User: I have a nanobody and its target, an SCP domain-containing protein from Plagiorchiida.

Target: MQFGLGCITLTLLLVSGLSKITEREKHSLLTLHNQAREKALLGKILGQPAALRMPMMVWDDRLAQKAEIWSNKCTVGHDSKSDRADPRWSWVGQNFAAGGSVELGFNLWFNEHSSYNISTLKCNGVCGHYTQIIWADSTSLGCGVTDCPRSTFLYGKSIVCNYGPG

Starting nanobody: QVKLQESGGGLVQPGGSLRLSCASSVPIIRFFILGWYRQAPGKQRELVAGIFPNGIADYADSVKGRFTISRDDAKNTVFLQMNSLTTEDTAVYYCNANEDDGSSSTNYWGQGTQVTVSS

Computed backbone of the complex, before any changes:
Amino acid sequence: MQFGLGCITLTLLLVSGLSKITEREKHSLLTLHNQAREKALLGKILGQPAALRMPMMVWDDRLAQKAEIWSNKCTVGHDSKSDRADPRWSWVGQNFAAGGSVELGFNLWFNEHSSYNISTLKCNGVCGHYTQIIWADSTSLGCGVTDCPRSTFLYGKSIVCNYGPG
Amino acid sequence: QVKLQESGGGLVQPGGSLRLSCASSVPIIRFFILGWYRQAPGKQRELVAGIFPNGIADYADSVKGRFTISRDDAKNTVFLQMNSLTTEDTAVYYCNANEDDGSSSTNYWGQGTQVTVSS
Repeated sequence: MQFGLGCITLTLLLVSGLSKITEREKHSLLTLHNQAREKALLGKILGQPAALRMPMMVWDDRLAQKAEIWSNKCTVGHDSKSDRADPRWSWVGQNFAAGGSVELGFNLWFNEHSSYNISTLKCNGVCGHYTQIIWADSTSLGCGVTDCPRSTFLYGKSIVCNYGPG
Repeated sequence: QVKLQESGGGLVQPGGSLRLSCASSVPIIRFFILGWYRQAPGKQRELVAGIFPNGIADYADSVKGRFTISRDDAKNTVFLQMNSLTTEDTAVYYCNANEDDGSSSTNYWGQGTQVTVSS
């Protein structure tokens, strides 16, 4: 179909301020989670016993879509439990990080293992991001990543991962 | 109840230095992100510097190289060393702490301390 009006067809991309997780970031986050869970299963996390079971997680697009929506807010913290809810699970978990790369963000979460004592269930600091990564019941992962304006979010990337269940 | 109390603000000449402190009523190892914000008259509050538990810090471009955030976990205190101050740094400075339990988070704010840079 030809438009004979001699006017320029202006297609405005109205997604300013929005970005999406890249295929590289998706692959990295899924791989890093599953590598950490394999280490837990094999007893290879320093200071932690071997897990009895630790199934591989698979990527879930619905979890990822909701994580992307929250990530695009460029806000430190979590969305509400109802905002990320999914009828497949009674609870959807979430990890939030900020940083220059998804690998740095993941390392902030995973390195919490050094503060966690599984035999007493005590944490000397922050541990909830690590314990979510190695939560044996979690079967599904979906993440969002946003390159945030440094005028409102100085850490660079907002990195949000949702877990089903959490 | 978590309470954050800033101190160290005041009047300083351009080129001068100040050190802000933020004392926490609870151990600061509980917090996932600690930060300093500022709000100048008629402007929106802006994030100035943030620090994670592992000591990694990041800064607004306007203060990078002049300001240093640090934490002393034994003293439950967060600091902001401010060097080479200019009149553009005049603002109320707020301490912020993000407590994250892995499923939800709470942000705590101090009441602020005034920094005024004028000749």

How does this design sit on the target?

Advisor: All structures and outcomes here are computed predictions, judged at the interface rather than measured. Numbering runs sequentially along each chain.

The binder's CDR1 rests I29 on target N124 and G125, F32 on H129, and I33 on V76. In CDR2, F52 lies against target A98, L108 and Y155, while D58 touches Y155 and forms a salt bridge with R150. That arginine also pairs with framework D61 and hydrogen-bonds to the backbone of Y59. Framework L47 meets target L154 and Y155. In CDR3, N98 touches target V76, D100 hydrogen-bonds to H78 and H129, and S103 leans on W91 while its backbone bonds to R84.

User: What does F52→I do in the first round?

Advisor: Predicted binding is about the same. Isoleucine keeps this CDR2 position's contacts with target L108 and Y155 but loses A98, and binder K64 ends up near the like-charged target R150. The aromatic ring appears dispensable if another hydrophobic side chain replaces it. The starting design remains the running best.

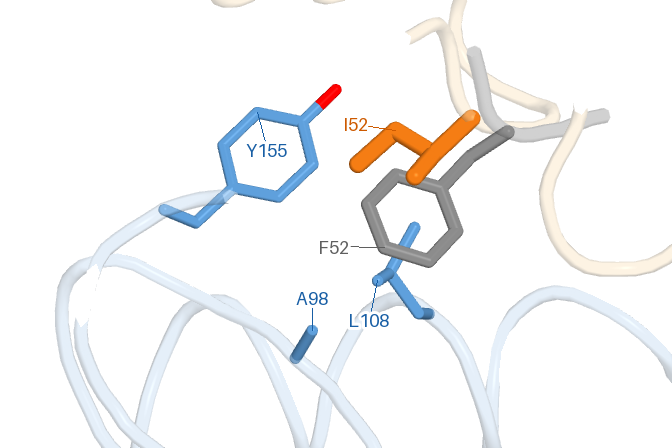
F52→I is shown with target A98, L108 and Y155, with the old side chain gray, the new one orange and target residues blue. Only one of the repeated predictions is pictured each time, with dashes for its possible hydrogen bonds; some don't hold up in repeat predictions, and the text doesn't count them.

User: What about F32→P in CDR1?

Advisor: This is a large predicted loss. Phenylalanine lies against target H129, whereas the proline variant has no reliable placement on the target. Proline removes the aromatic surface and constrains the backbone, and either could matter. F32 stays.

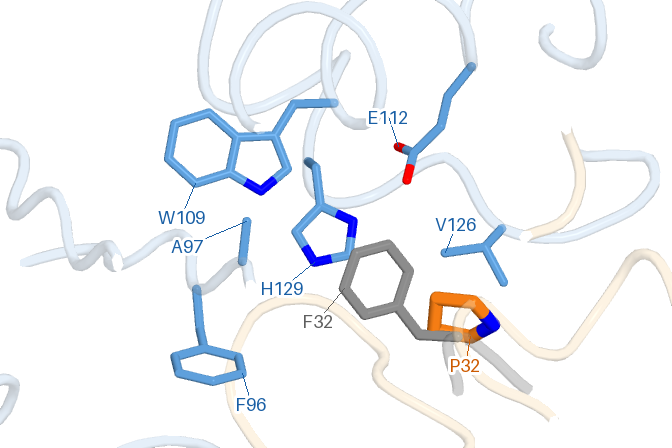
F32→P is shown with target residues including F96, W109 and H129.

User: And I51→Y in CDR2?

Advisor: The modelled interaction gets weaker. Isoleucine only grazes target Y155, and tyrosine finds no consistent partner. Binder N54 gains contact with target L108 as F52 loses it, suggesting that the bulkier residue shifts the loop. The mutation is dropped.

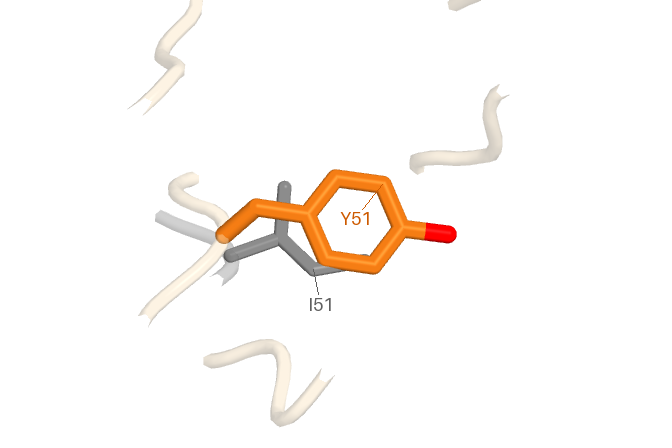
I51→Y is shown with no target residue close enough to be drawn.

User: How does F32→N fare?

Advisor: It is expected to hurt badly. No dependable bound arrangement emerges to replace the one with phenylalanine against target H129. Asparagine lacks proline's backbone constraint, so the likelier common cause is the loss of the large nonpolar ring. F32 is retained.

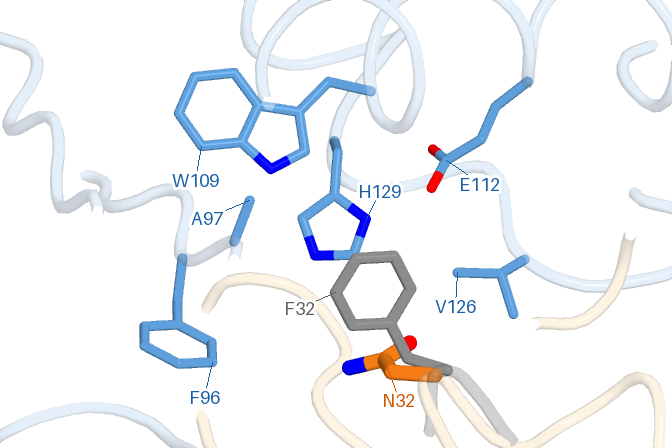
F32→N, laid onto the earlier design's pose, is shown with target residues including F96, W109 and H129.

User: What happens with S105→R in CDR3?

Advisor: It is predicted to diminish binding sharply. Serine just brushes target G77 and H78, and with arginine the binder cannot be placed with confidence. There may be too little room for a long, charged side chain, so serine stays.

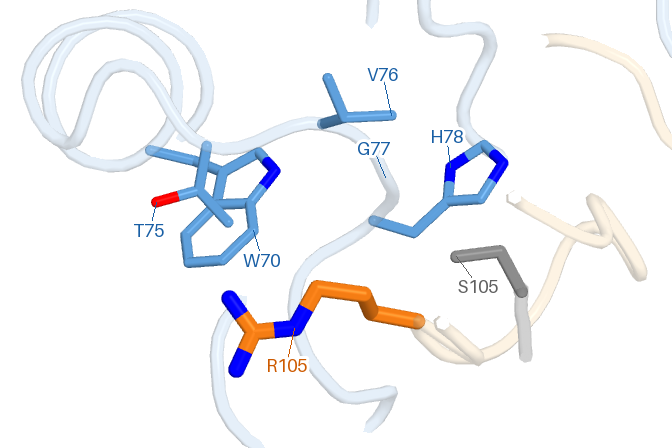
S105→R is shown with target residues including V76, G77 and H78.

User: What does N98→D do, also in CDR3?

Advisor: The modelled interaction gets stronger. Aspartate touches target V76 just as asparagine does, so that contact does not explain the gain. Further along the loop, binder S103 adds hydrogen bonds to the backbone of target Q94 through both its backbone and its side chain, although binder K64 sits near target R150. The new charge may favor a better-fitting CDR3 shape. This variant becomes the running best.

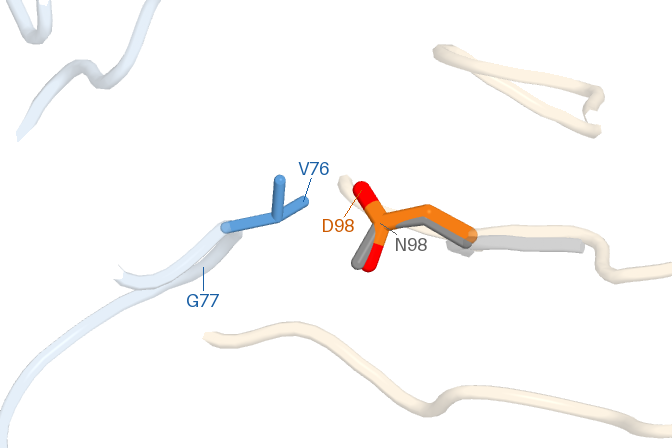
N98→D is shown with target V76 and G77.

User: On that background, what about S103→G?

Advisor: That gives a predicted loss. Glycine keeps the backbone bonds to target R84 and Q94 but gives up the side-chain bond to Q94 and the contact with W91. Binder D98 also loses target V76, and L47 loses a contact with F153. Serine's small polar side chain seems to help seat the loop, and it stays.

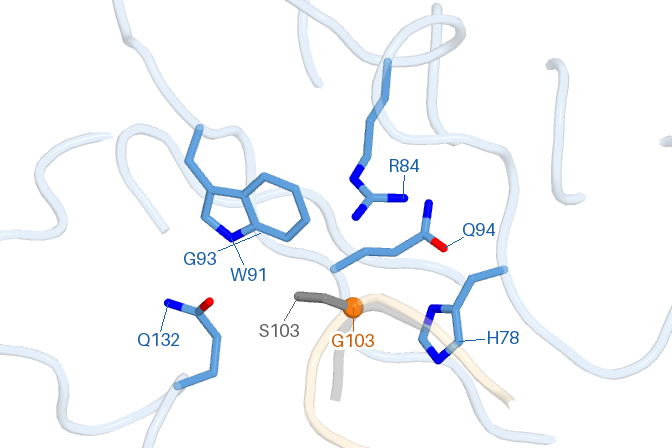
S103→G is shown with target residues including R84, W91 and Q94.

User: And next door, S104→R?

Advisor: It is expected to hurt. Serine and arginine both make only glancing contact with target H78, so the contacts leave the loss unexplained. The running best is unchanged.

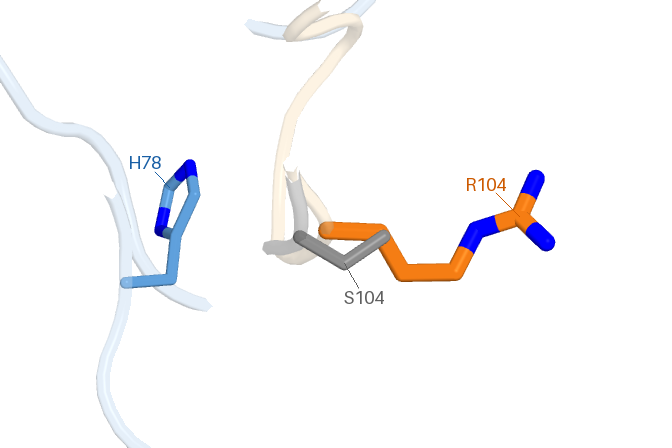
S104→R is shown with target H78.

User: What does S105→P do?

Advisor: Modelled binding gets much weaker. Serine's light touch on target G77 and H78 gives way to a complex with no trustworthy arrangement. Since arginine is also poorly tolerated, this spot may need a residue that is both small and flexible. Serine is kept.

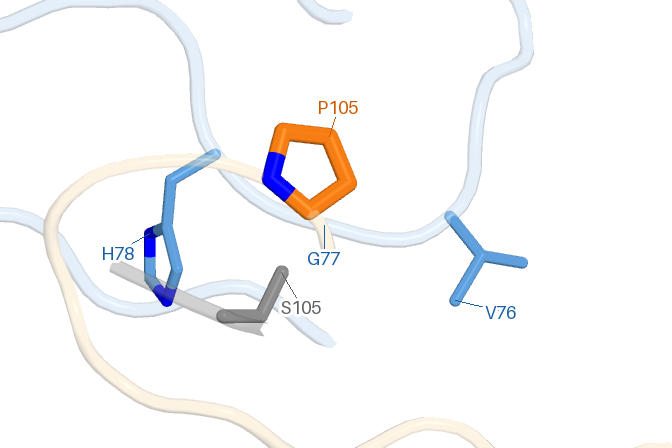
S105→P is shown with target V76, G77 and H78.

User: How about G50→P in CDR2?

Advisor: It is predicted to diminish binding. Glycine scarcely reaches target L154, while proline presses on Y155, as do binder I33 and L47. However, binder L47 loses target F153, F52 loses A98, and D58 loses a hydrogen bond to the Y155 backbone. Proline seems to disturb the surrounding fit, so G50 stays.

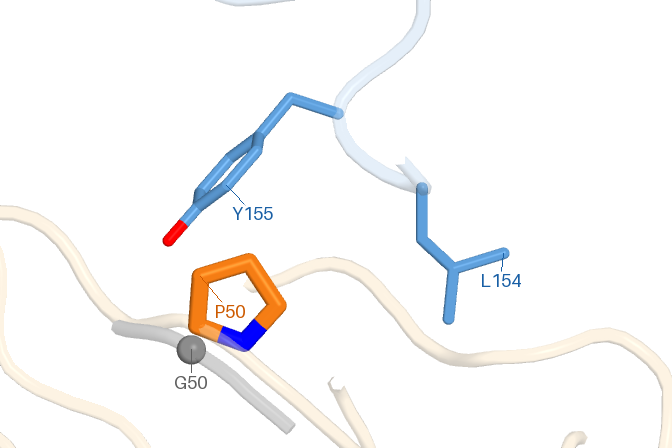
G50→P is shown with target L154 and Y155.

User: What comes of P53→H in the same loop?

Advisor: This one is predicted to boost binding. Proline has no lasting contact with the target, but histidine lies against L108, E112 and V126 and hydrogen-bonds to E112. Binder F32 also gains target F96. A ring that can donate a hydrogen bond plausibly suits this mix of nonpolar and acidic residues. H53 joins D98 in the running best.

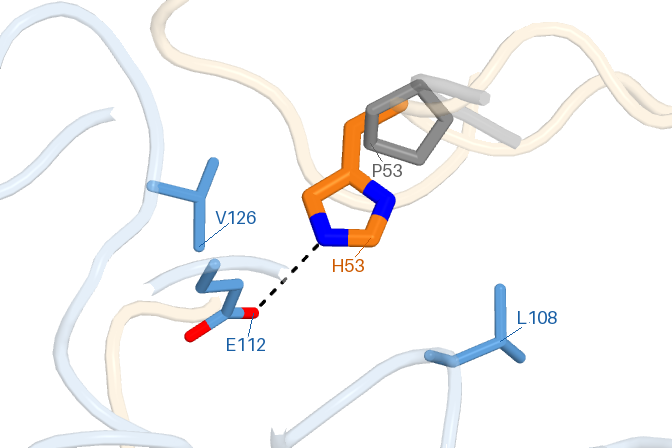
P53→H is shown with target L108, E112 and V126.

User: And D58→Y, also in CDR2?

Advisor: The result is a predicted gain. Tyrosine keeps the contacts with target L154 and Y155, though it gives up aspartate's salt bridge to R150 and hydrogen bond to the Y155 backbone. Elsewhere, binder I33 picks up target V76 and F52 loses A98. A broad ring against these hydrophobic residues is probably worth more than the polar bonds it replaces. Y58 is carried forward with H53 and D98.

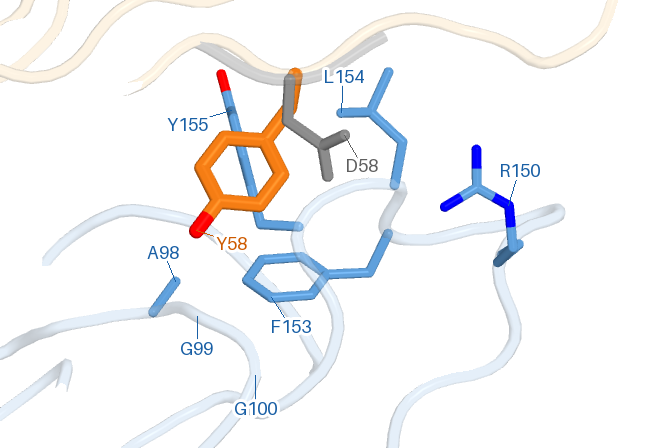
D58→Y is shown with target residues including R150, L154 and Y155.

User: In that design, what does F32→Q do?

Advisor: The modelled interaction weakens greatly. Phenylalanine sits against target F96 and H129, whereas glutamine only skims them, along with V76 and V126. Binder H53 loses its bond to target E112, and S103 its bonds to Q94. Together with the proline and asparagine results, this suggests the ring anchors the interface and supports the other loops. F32 remains.

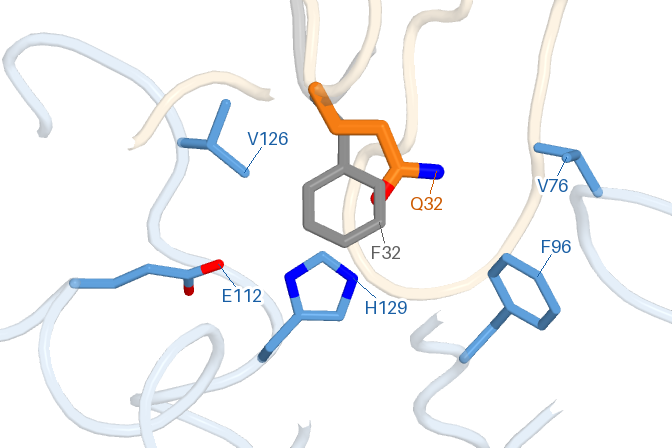
F32→Q is shown with target residues including F96, V126 and H129.

User: What about D100→T in CDR3?

Advisor: Predicted binding falls. Threonine still touches target H78 but lacks aspartate's hydrogen bonds to H78 and H129, and binder S103 lets go of Q94. A carboxylate can accept bonds from both histidines, which a lone hydroxyl seems unable to match here. D100 stays.

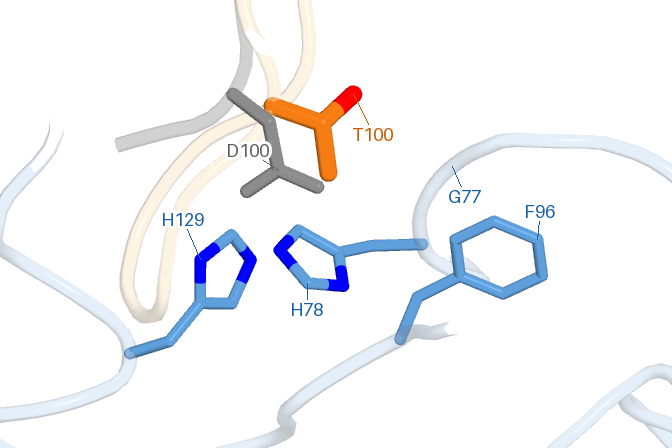
D100→T is shown with target residues including H78 and H129.

User: How does S104→K compare?

Advisor: There is essentially no predicted change. Like serine, lysine hardly meets target H78. Positive charge alone is therefore unlikely to explain the arginine result at this position. The running best keeps serine.

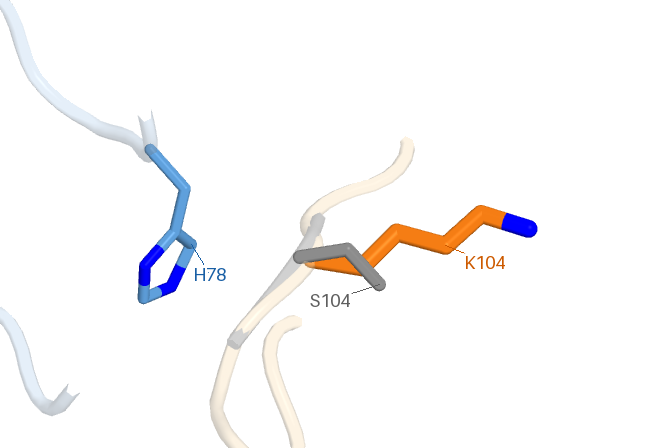
S104→K is shown with target H78.

User: What happens with R30→G in CDR1?

Advisor: The modelled interaction holds about level. Both residues lie at the fringe of target G125 and V126, and binder F52 regains A98. The arginine side chain appears to contribute little, but the mutation offers no clear advantage and is not adopted.

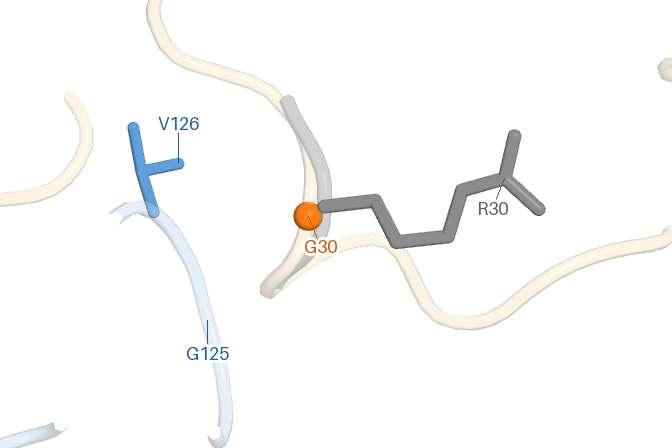
R30→G is shown with target G125 and V126.

User: And its neighbor, I29→L?

Advisor: It is expected to make little difference. Isoleucine contacts target N124 and G125, while leucine keeps only G125. This patch seems to accept either branched shape, and I29 stays.

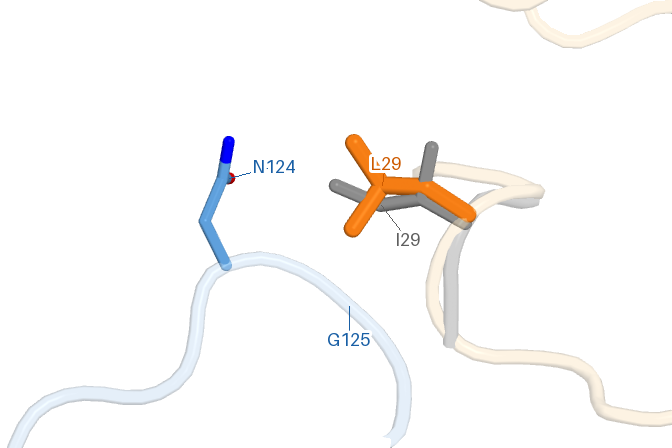
I29→L is shown with target N124 and G125.

User: Which design comes out best overall?

Advisor: The one carrying P53→H/D58→Y/N98→D. Its predicted binding is far stronger than the starting design's, and its interface is modelled with confidence.

Final nanobody: QVKLQESGGGLVQPGGSLRLSCASSVPIIRFFILGWYRQAPGKQRELVAGIFHNGIAYYADSVKGRFTISRDDAKNTVFLQMNSLTTEDTAVYYCNADEDDGSSSTNYWGQGTQVTVSS

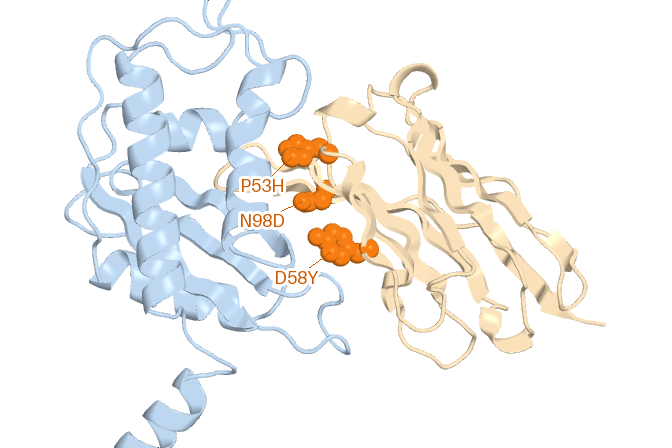
The final complex is shown with the target pale blue, the binder pale orange and the side chains that differ from the start as orange spheres.

User: So what does this target want from a binder?

Advisor: The predictions favor an aromatic anchor at binder position 32, against target F96 and H129. In CDR2, they favor histidine at 53 to reach target L108, E112 and V126, tyrosine at 58 against L154 and Y155, and a hydrophobic residue at 52, where phenylalanine and isoleucine both serve. Binder L47 shares the L154 and Y155 patch, while D61 and the Y59 backbone hold target R150, though none of these three is varied.

In CDR3, they favor aspartate at 100 for target H78 and H129, serine at 103 for R84, W91 and Q94, and aspartate at 98, whose benefit looks indirect. Positions 29 and 30 appear tolerant of the substitutions tried.

The changes predicted to hurt most are proline or a polar amide at 32, and arginine or proline at 105. The predictions also disfavor proline at 50, tyrosine at 51, threonine at 100, glycine at 103 and arginine at 104. Positions 50, 51, 104 and 105 hardly touch the target, so a lack of contacts is no assurance that a residue can be changed freely.